# Reading a Helical Minibinder Against Sigma-70 Region 2, One Mutation at a Time

The target is region 2 of a Sigma-70 factor from *Mobiluncus mulieris*, possibly one domain of a longer protein. Sigma-70 factors guide bacterial RNA polymerase to promoters, and region 2 helps recognize the −10 element.

Target sequence: MTAAHDEQWFESVFSEHGKAIVKFLYRRGAYAEAEDLAAETFVVLWRKRDEVPDGAELPWLYKTAGLTLSNWFRKKKSLPLGDATESLDSVDSNDPASLVMENQGMRTVLAELSERDREIILAVAWEGLTGQALADYLGVSRNAADVALSRARKRLEEAIARNT

The binder is a 92-residue helical minibinder.

Starting design: DEEELIAELGEIVEENEESGDDAAALAINLFILVVVDDDDDDEDEEEEKEKEKVGKAVVRWFKELAGNSEGTEELVELYTRIFELRKRRRRQ

Structure prediction before any mutation:
């Protein structure tokens, strides 16, 4: 039996997790658009409510917010007036230039990571996703998430060492 | 011991997140991720020295972001204690 994901469930999820989703988006460069993109994320939550696993709402929301953010960045890059030779304009939701940070050493190290490793590191370091929650966020098995985190951590350590 | 030191790091993270200093909180969490969450206890001396240098680099990032705050002084002290404990473990 599918749990009843009705309006009361939605209001509870929004009340509990809304601020976390805004923070997630802001940290990844949405800035002034973070609240609007969070609202869009919750519209998707309502639309797909029958697909959301009980007890995994937050990692599901983070995953959806990441997709919403990536789509938003791609629309910005696709503007026809933009200079096609702009070297800085990454559309990745985890683009180091878009992250909330003022430290160039950190930005340089995160830029050396693959897009996937950077996504894993930030999900763990900022959102505290570990274990099954990280696996749910990544859309993989628990064992696959554990291996991916272990490898991302070692590559992060190596990147920091190269830049000291 | 080390578990208590990790809990103290978590408190610094929460304080920086509540103040909206997401970059400073990130620096501390990267320190925890790379230095504290070590999956190999029996690394040789060269590997441990490199990890100590990595930890120092991350502590420097936090200092540049947070300045000479009480949080910075606490992080530096925790860093020192963690690596002192690990050096003693290696000598045994």
């Amino acid at each position: 039996m599918t749990a009843a994901h009705d309006e009361q469930w939605f209001e509870s999820v929004f009340s509990e997790h809304g601020k976390a989703i805004v923070k997630f988006l802001y940290r990844r460069g949405a800035y002034a658009e973070a609240e609007d993109l969070a609202a869009e994320t919750f519209v998707v939550l309502w639309r797909k409510r029958d697909e959301v696993p009980d007890g995994a709402e937050l990692p599901w929301l983070y995953k959806t917010a990441g997709l919403t953010l990536s789509n938003w960045f791609r629309k910005k890059k696709s503007l026809p007036l933009g200079d096609a030779t702009e070297s800085l304009d990454s559309v990745d939701s985890n683009d180091p230039a878009s992250l909330v940070m003022e430290n160039q050493g950190m930005r340089t190290v995160l830029a050396e990571l693959s897009e996937r490793d950077r996504e894993i590191i930030l999900a763990v370091a900022w959102e505290g996703l570990t274990g099954q929650a990280l696996a749910d966020y990544l859309g993989v098995s628990r064992n696959a998430a554990d291996v991916a985190l272990s490898r991302a951590r070692k590559r992060l350590e190596e990147a920091i060492a190269r830049n000291t | 011991d080390e578990e208590e030191l990790i809990a103290e790091l978590g408190e610094i993270v929460e304080e920086n997140e509540e103040s909206g200093d997401d970059a400073a909180a990130l620096a501390i969490n990267l320190f925890i991720l790379v230095v504290v969450d070590d999956d190999d206890d029996d690394e040789d001396e060269e590997e441990e020295k490199e990890k100590e240098k990595v930890g120092k680099a991350v502590v420097r990032w936090f200092k540049e972001l947070a300045g000479n705050s009480e949080g910075t002084e606490e992080l530096v002290e925790l860093y020192t204690r963690i690596f002192e404990l690990r050096k003693r473990r290696r000598r045994q």

The site is mostly helical. One part runs from L99 to L110 and offers greasy side chains such as M106 and V109, with polar E102 and N103 in a loop. Beside it lie I121 to W126, then a helix carrying R153, L156, E157 and I160. R27 adds a positive charge at the edge.

The binder meets this surface mainly with helices 2 and 3. L26, L30 and L33 from helix 2 and W61 from helix 3 supply much of the nonpolar contact. E17 and D22 form salt bridges with R27, while N29 and E64 make H-bonds.

All the structures here are modeled, so every effect on binding is a prediction and not a measurement. Each round tests a mutation on the running best, which changes only when a variant beats it.

## Round 1: D37S

Q: D37 sits near the end of binder helix 2, with only marginal contact with the target's R153. What happens when this acid becomes a small, neutral serine?

A: Predicted affinity is higher, and D37S joins the running best. S37 itself has no lasting contact with the target, though K51 on helix 3 now rests against E157. The local contacts don't explain the gain. One possibility is that removing a negative charge from a very acidic stretch of the binder eases repulsion within it.

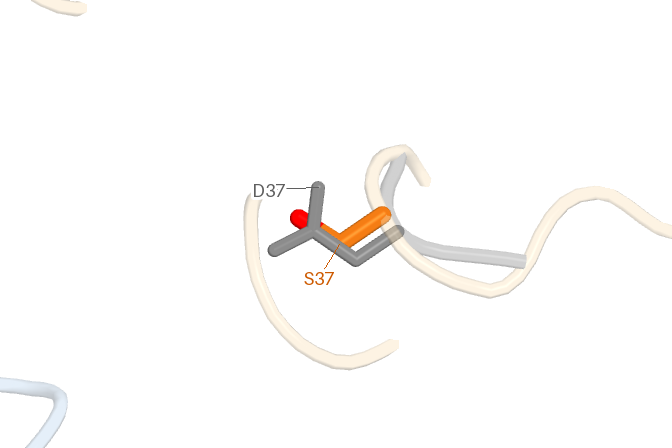
Close-up of D37S, with the old side chain in gray and the new one in orange; no target residue is close enough to be drawn. Only one of the repeated predictions is pictured each time, with dashes for its possible hydrogen bonds; the text follows the consensus of the predictions, so the two can differ.

## Round 2: A23E

Q: A23, on helix 2, lightly touches V100 and M106. How does a longer, charged glutamate fare there?

A: Predicted affinity is essentially unchanged, so the running best stays as it is. E23 reaches M101, E102 and M106, and its side chain H-bonds to the backbone of E102 and N103. But it also brings a negative charge close to E102, and the contacts at R27 thin out, including E17's salt bridge. These gains and costs may roughly cancel.

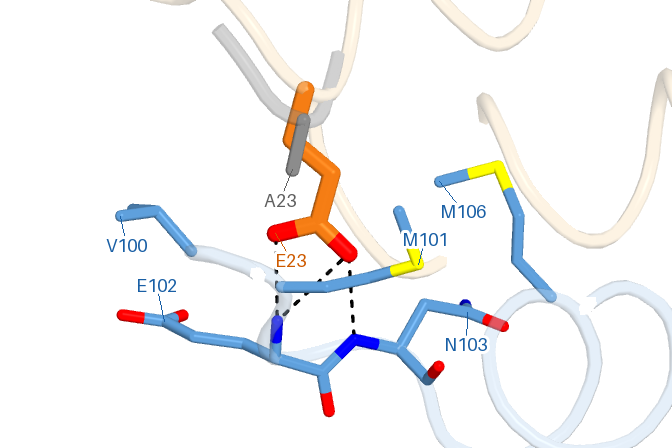
Close-up of A23E with V100, M101, E102, N103 and M106 of the target.

## Round 3: V36R

Q: V36, late in helix 2, has no lasting contact with the target. What does a long, positive arginine do in its place?

A: It is predicted to destabilize the complex strongly, and the mutation is dropped. R36 comes only loosely near R153, while L30 loses M106, V34 loses L156 and V54 loses E157. A likely factor is charge: arginine brings a second positive group toward R153.

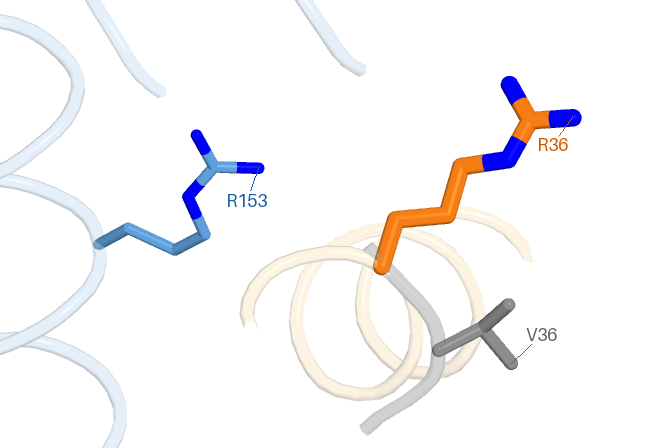
Close-up of V36R with R153 of the target.

## Round 4: E50R

Q: E50, on helix 3, grazes A161. What changes when its negative charge is swapped for a positive one?

A: Very little: predicted affinity stays about level, and the running best is kept. R50 does form a salt bridge with E157, as opposite charges can. The new pairing may simply add little overall, since a salt bridge at a surface has to repay the cost of stripping water from both partners.

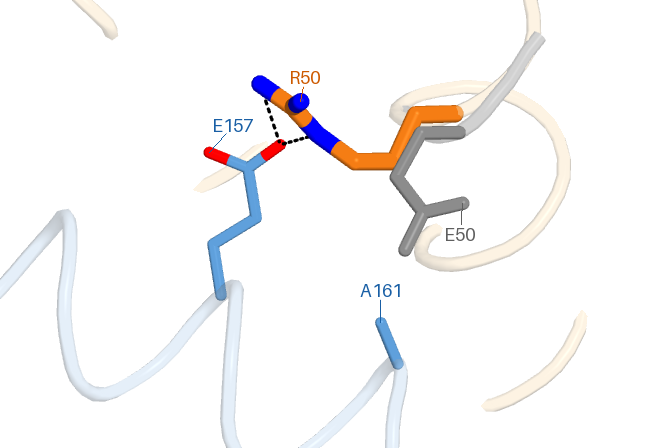
Close-up of E50R with E157 and A161 of the target.

## Round 5: L65A

Q: L65, on helix 3, lies against E102 and N103. What if its side chain is cut back to alanine?

A: There is a large predicted loss, and the running best keeps its leucine. A65 only brushes N103. W61 gains a backbone H-bond to N103, but E64 loses its own H-bond there, and V54 and V58 let go of E157 and I160. Alanine is probably too small to fill the space that leucine occupied.

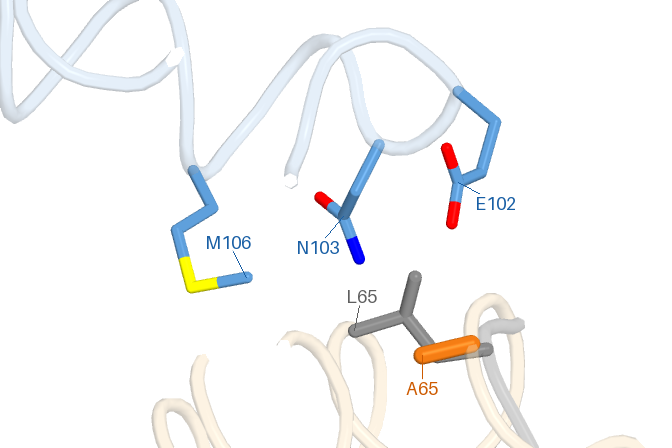
Close-up of L65A with E102, N103 and M106 of the target.

## Round 6: L30E

Q: L30, in the middle of helix 2, rests on M106. How does the complex respond to a glutamate here?

A: Predicted affinity is far lower, so L30 stays. The model does not settle on a trustworthy placement for this variant, which means no new contacts can be read from it. The probable problem is a charged group set against nonpolar M106.

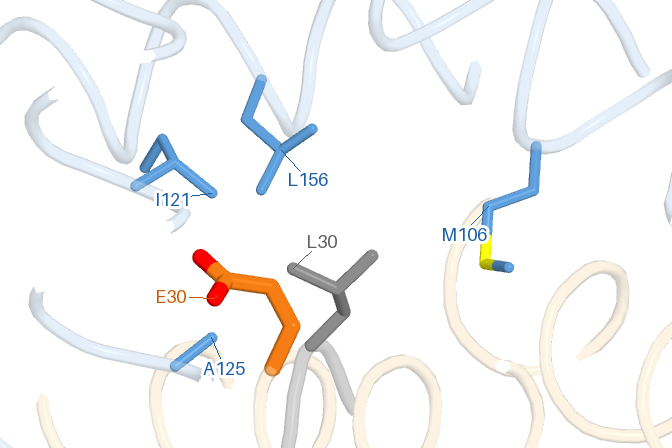
Close-up of L30E, laid onto the earlier design's pose, with M106, I121, A125 and L156 of the target.

## Round 7: L26I

Q: L26, on helix 2, touches M106, L122 and W126. Isoleucine has the same atoms in a different arrangement. Does the difference matter?

A: It appears to matter a great deal: the mutation is predicted to destabilize the complex strongly, and it is not carried forward. Again the modeled placement is too uncertain to give new contacts. Since the two side chains are equally greasy, shape is the likelier culprit, as isoleucine branches closer to the backbone.

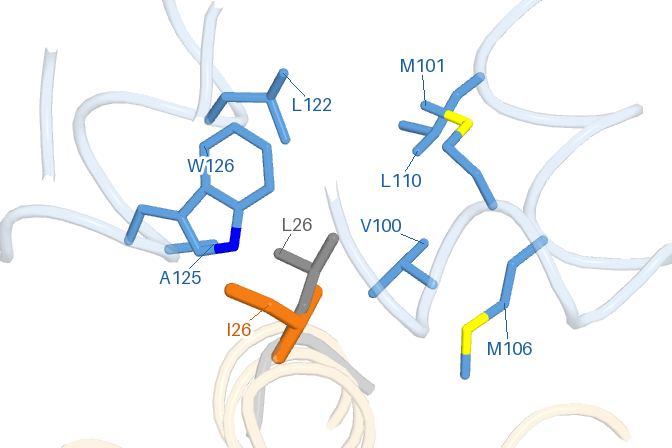
Close-up of L26I with V100, M101, M106, L110, L122, A125 and W126 of the target.

## Round 8: D38G

Q: D38, in the loop after helix 2, lies against R153. What follows when glycine removes the side chain altogether?

A: A predicted loss, clear but not among the largest, and the running best is unchanged. G38 has no lasting contact with the target, and a new touch between E50 and A161 doesn't make up for it. The likely reason is the loss of a negative charge beside positive R153.

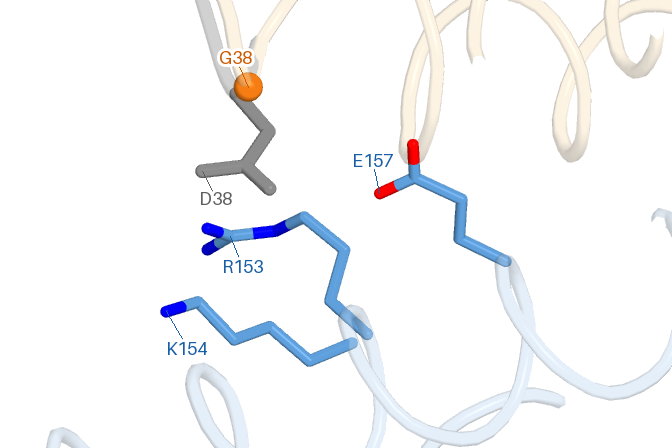
Close-up of D38G with R153, K154 and E157 of the target.

## Round 9: E64A

Q: E64, on helix 3, H-bonds to N103. What does the interface do with an alanine instead?

A: Predicted affinity is lower, and E64 is retained. A64 only skims N103, and V58 loses its contact with I160. Alanine's side chain cannot H-bond, which plausibly leaves polar N103 without a good partner.

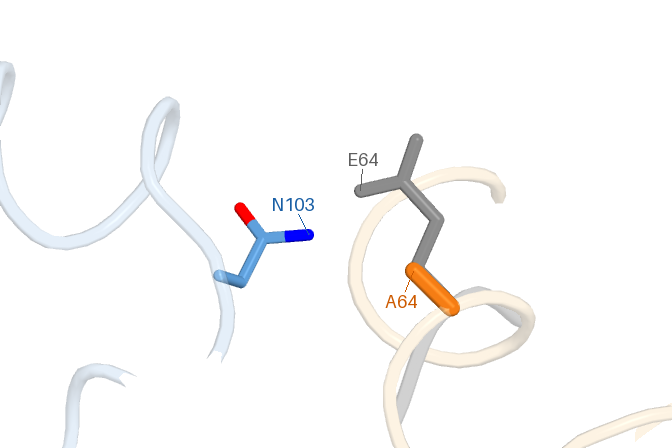
Close-up of E64A with N103 of the target.

## Round 10: L65S

Q: Back to L65 and its contacts with E102 and N103. Serine is small like alanine, but polar. Where does that leave the binder?

A: With another large predicted loss, so leucine stays in the running best. S65 makes only faint contact with N103 and M106. Helix 2 picks up some touches, with D22 meeting V100, A23 meeting M101 and L33 meeting V124, while V58 loses I160. As with alanine, the side chain is probably too small, and a hydroxyl does not rescue it.

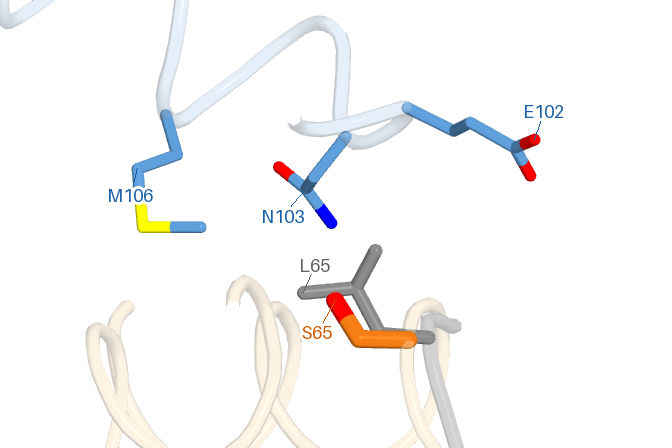
Close-up of L65S with E102, N103 and M106 of the target.

## Round 11: A27P

Q: A27, within helix 2, lies at the fringe of M106. What does proline do at this point in the helix?

A: It is predicted to destabilize the complex strongly, and the running best keeps A27. P27 actually makes firmer contact with M106, but E17 loses its salt bridge with R27, and V58 loses I160. Proline fits poorly inside helices, so the likely damage is to the helix that holds the neighboring contacts in place.

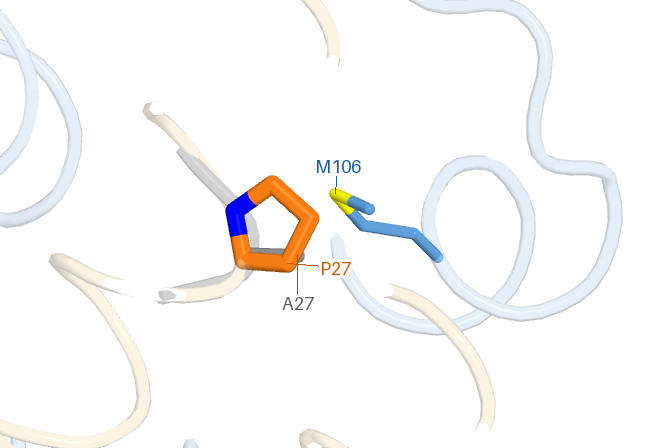
Close-up of A27P with M106 of the target.

## Round 12: L33Y

Q: L33, on helix 2, touches I121 and R153. Can a larger, aromatic tyrosine use the same spot?

A: The prediction says no, by a wide margin: affinity is far lower, and L33 remains. Y33 shifts to V124 and gives up both original partners. D22, L30 and V58 also lose contacts, with R27, M106 and I160 respectively. Tyrosine is probably too big for the space.

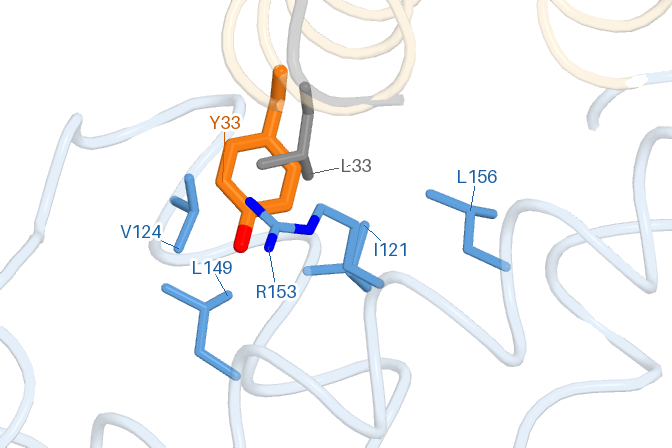
Close-up of L33Y with I121, V124, L149, R153 and L156 of the target.

## Round 13: L85A

Q: L85 is on helix 4, with no lasting contact with the target. Does trimming it to alanine register at all?

A: It does, as a predicted gain. L85A joins D37S in the running best. A85 is also clear of the target, and the only noted change is that V34 loses E157. Nothing at the interface accounts for the improvement, so any cause probably lies within the binder itself.

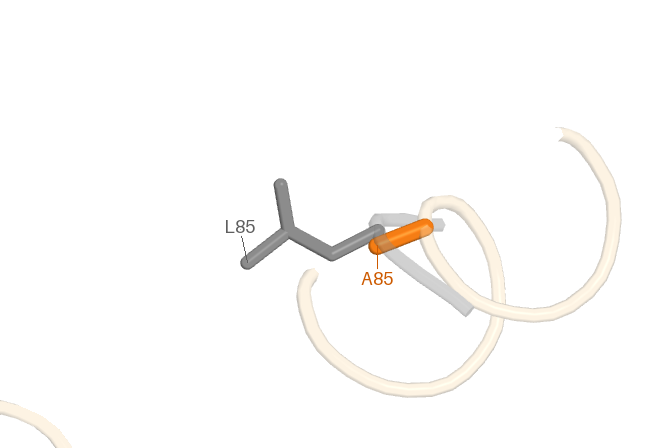
Close-up of L85A; no target residue is close enough to be drawn.

## Round 14: A23E

Q: A23 now lies against V100. With D37S/L85A in place, how does glutamate do here?

A: Predicted affinity holds about steady, and A23 stays. E23 touches M101, E102, N103 and M106, and its side chain again H-bonds to the backbone of E102 and N103. Meanwhile, D22 loses its packing against R27 and L33 moves off R153. The new H-bonds may be offset by placing an acid next to E102.

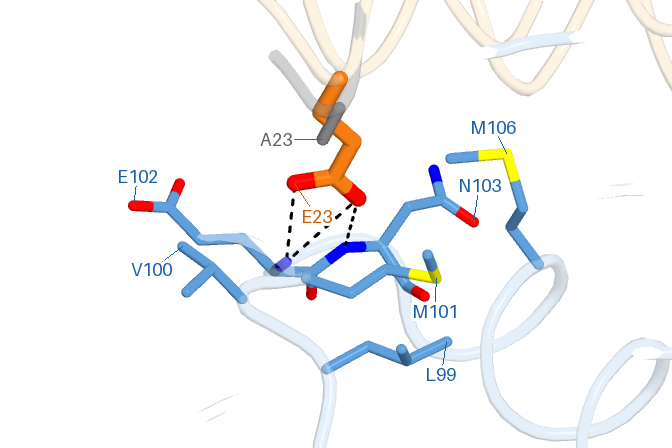
Close-up of A23E on the updated background, with L99, V100, M101, E102, N103 and M106 of the target.

## Round 15: N29Y

Q: N29, on helix 2, lies against A125 and its side chain H-bonds to that residue's backbone. What does tyrosine make of this position?

A: A large predicted loss, and N29 is kept. The variant has no reliable modeled placement, so its contacts stay unknown. Tyrosine is much larger than asparagine, and crowding against A125 is a reasonable guess.

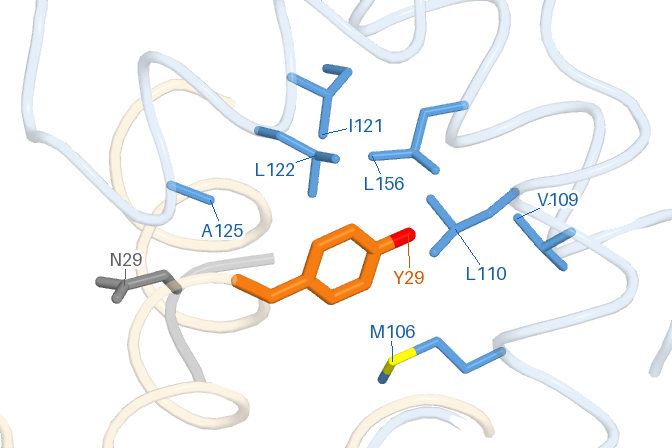
Close-up of N29Y with M106, V109, L110, I121, L122, A125 and L156 of the target.

## Round 16: E50R

Q: E50 still only grazes A161. Does arginine behave differently on the D37S/L85A background?

A: Not noticeably: predicted affinity is about the same, and E50 stays. R50 forms a salt bridge with E157 and now lies against A161 too, while D22, A27 and A57 gain contacts with W126, M106 and T164. The extra contacts don't translate into a predicted gain, perhaps because charge pairing at the surface is worth little here.

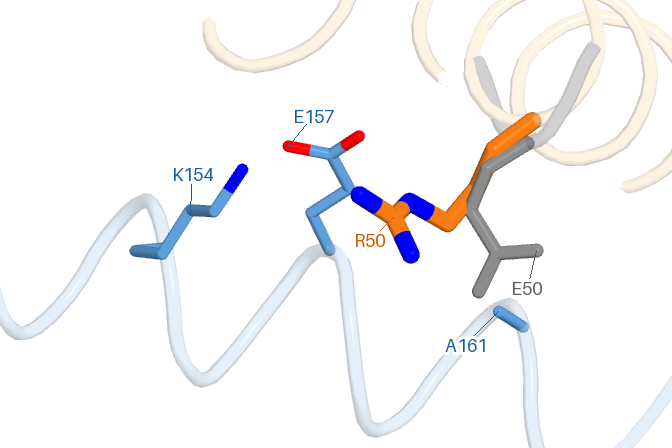
Close-up of E50R on the updated background, with K154, E157 and A161 of the target.

## The final design

The overall best is the start plus D37S/L85A, and its predicted affinity is far higher than the starting design's.

Final design: DEEELIAELGEIVEENEESGDDAAALAINLFILVVVSDDDDDEDEEEEKEKEKVGKAVVRWFKELAGNSEGTEELVELYTRIFEARKRRRRQ

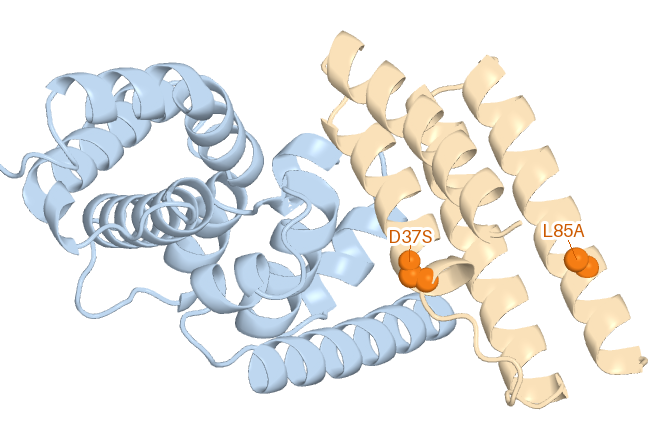
The whole final complex, with the target in pale blue, the binder in pale orange and the side chains that differ from the start as orange spheres.

## What this target wants from a binder

The predictions favor a greasy ridge along helix 2. L26 and L30 meet M106, and L33 meets I121 and R153. Isoleucine at 26, glutamate at 30 and tyrosine at 33 all bring large predicted losses, so keep leucine in these places. Between them, N29 suits a compact polar side chain that can H-bond to the backbone of A125. Avoid proline at A27.

On helix 3, position 65 needs a side chain with leucine's bulk, since alanine and serine both do badly. E64 should keep its ability to H-bond with N103. W61 touches more of the target than any other binder residue, including M106, V109 and I160, but it was never mutated, so its importance is inferred from contacts alone.

Charge should complement the target. Acids suit R27 and R153, as E17, D22 and D38 show, though only D38 was tested. Arginine at V36, near R153, is best avoided. Glutamate at A23 and arginine at E50 look tolerated but bring no predicted benefit, even with their new polar contacts.

Finally, both mutations that were kept, D37S and L85A, sit where the binder has little or no contact with the target. The predictions favor looking beyond the interface too, though why these two help remains open.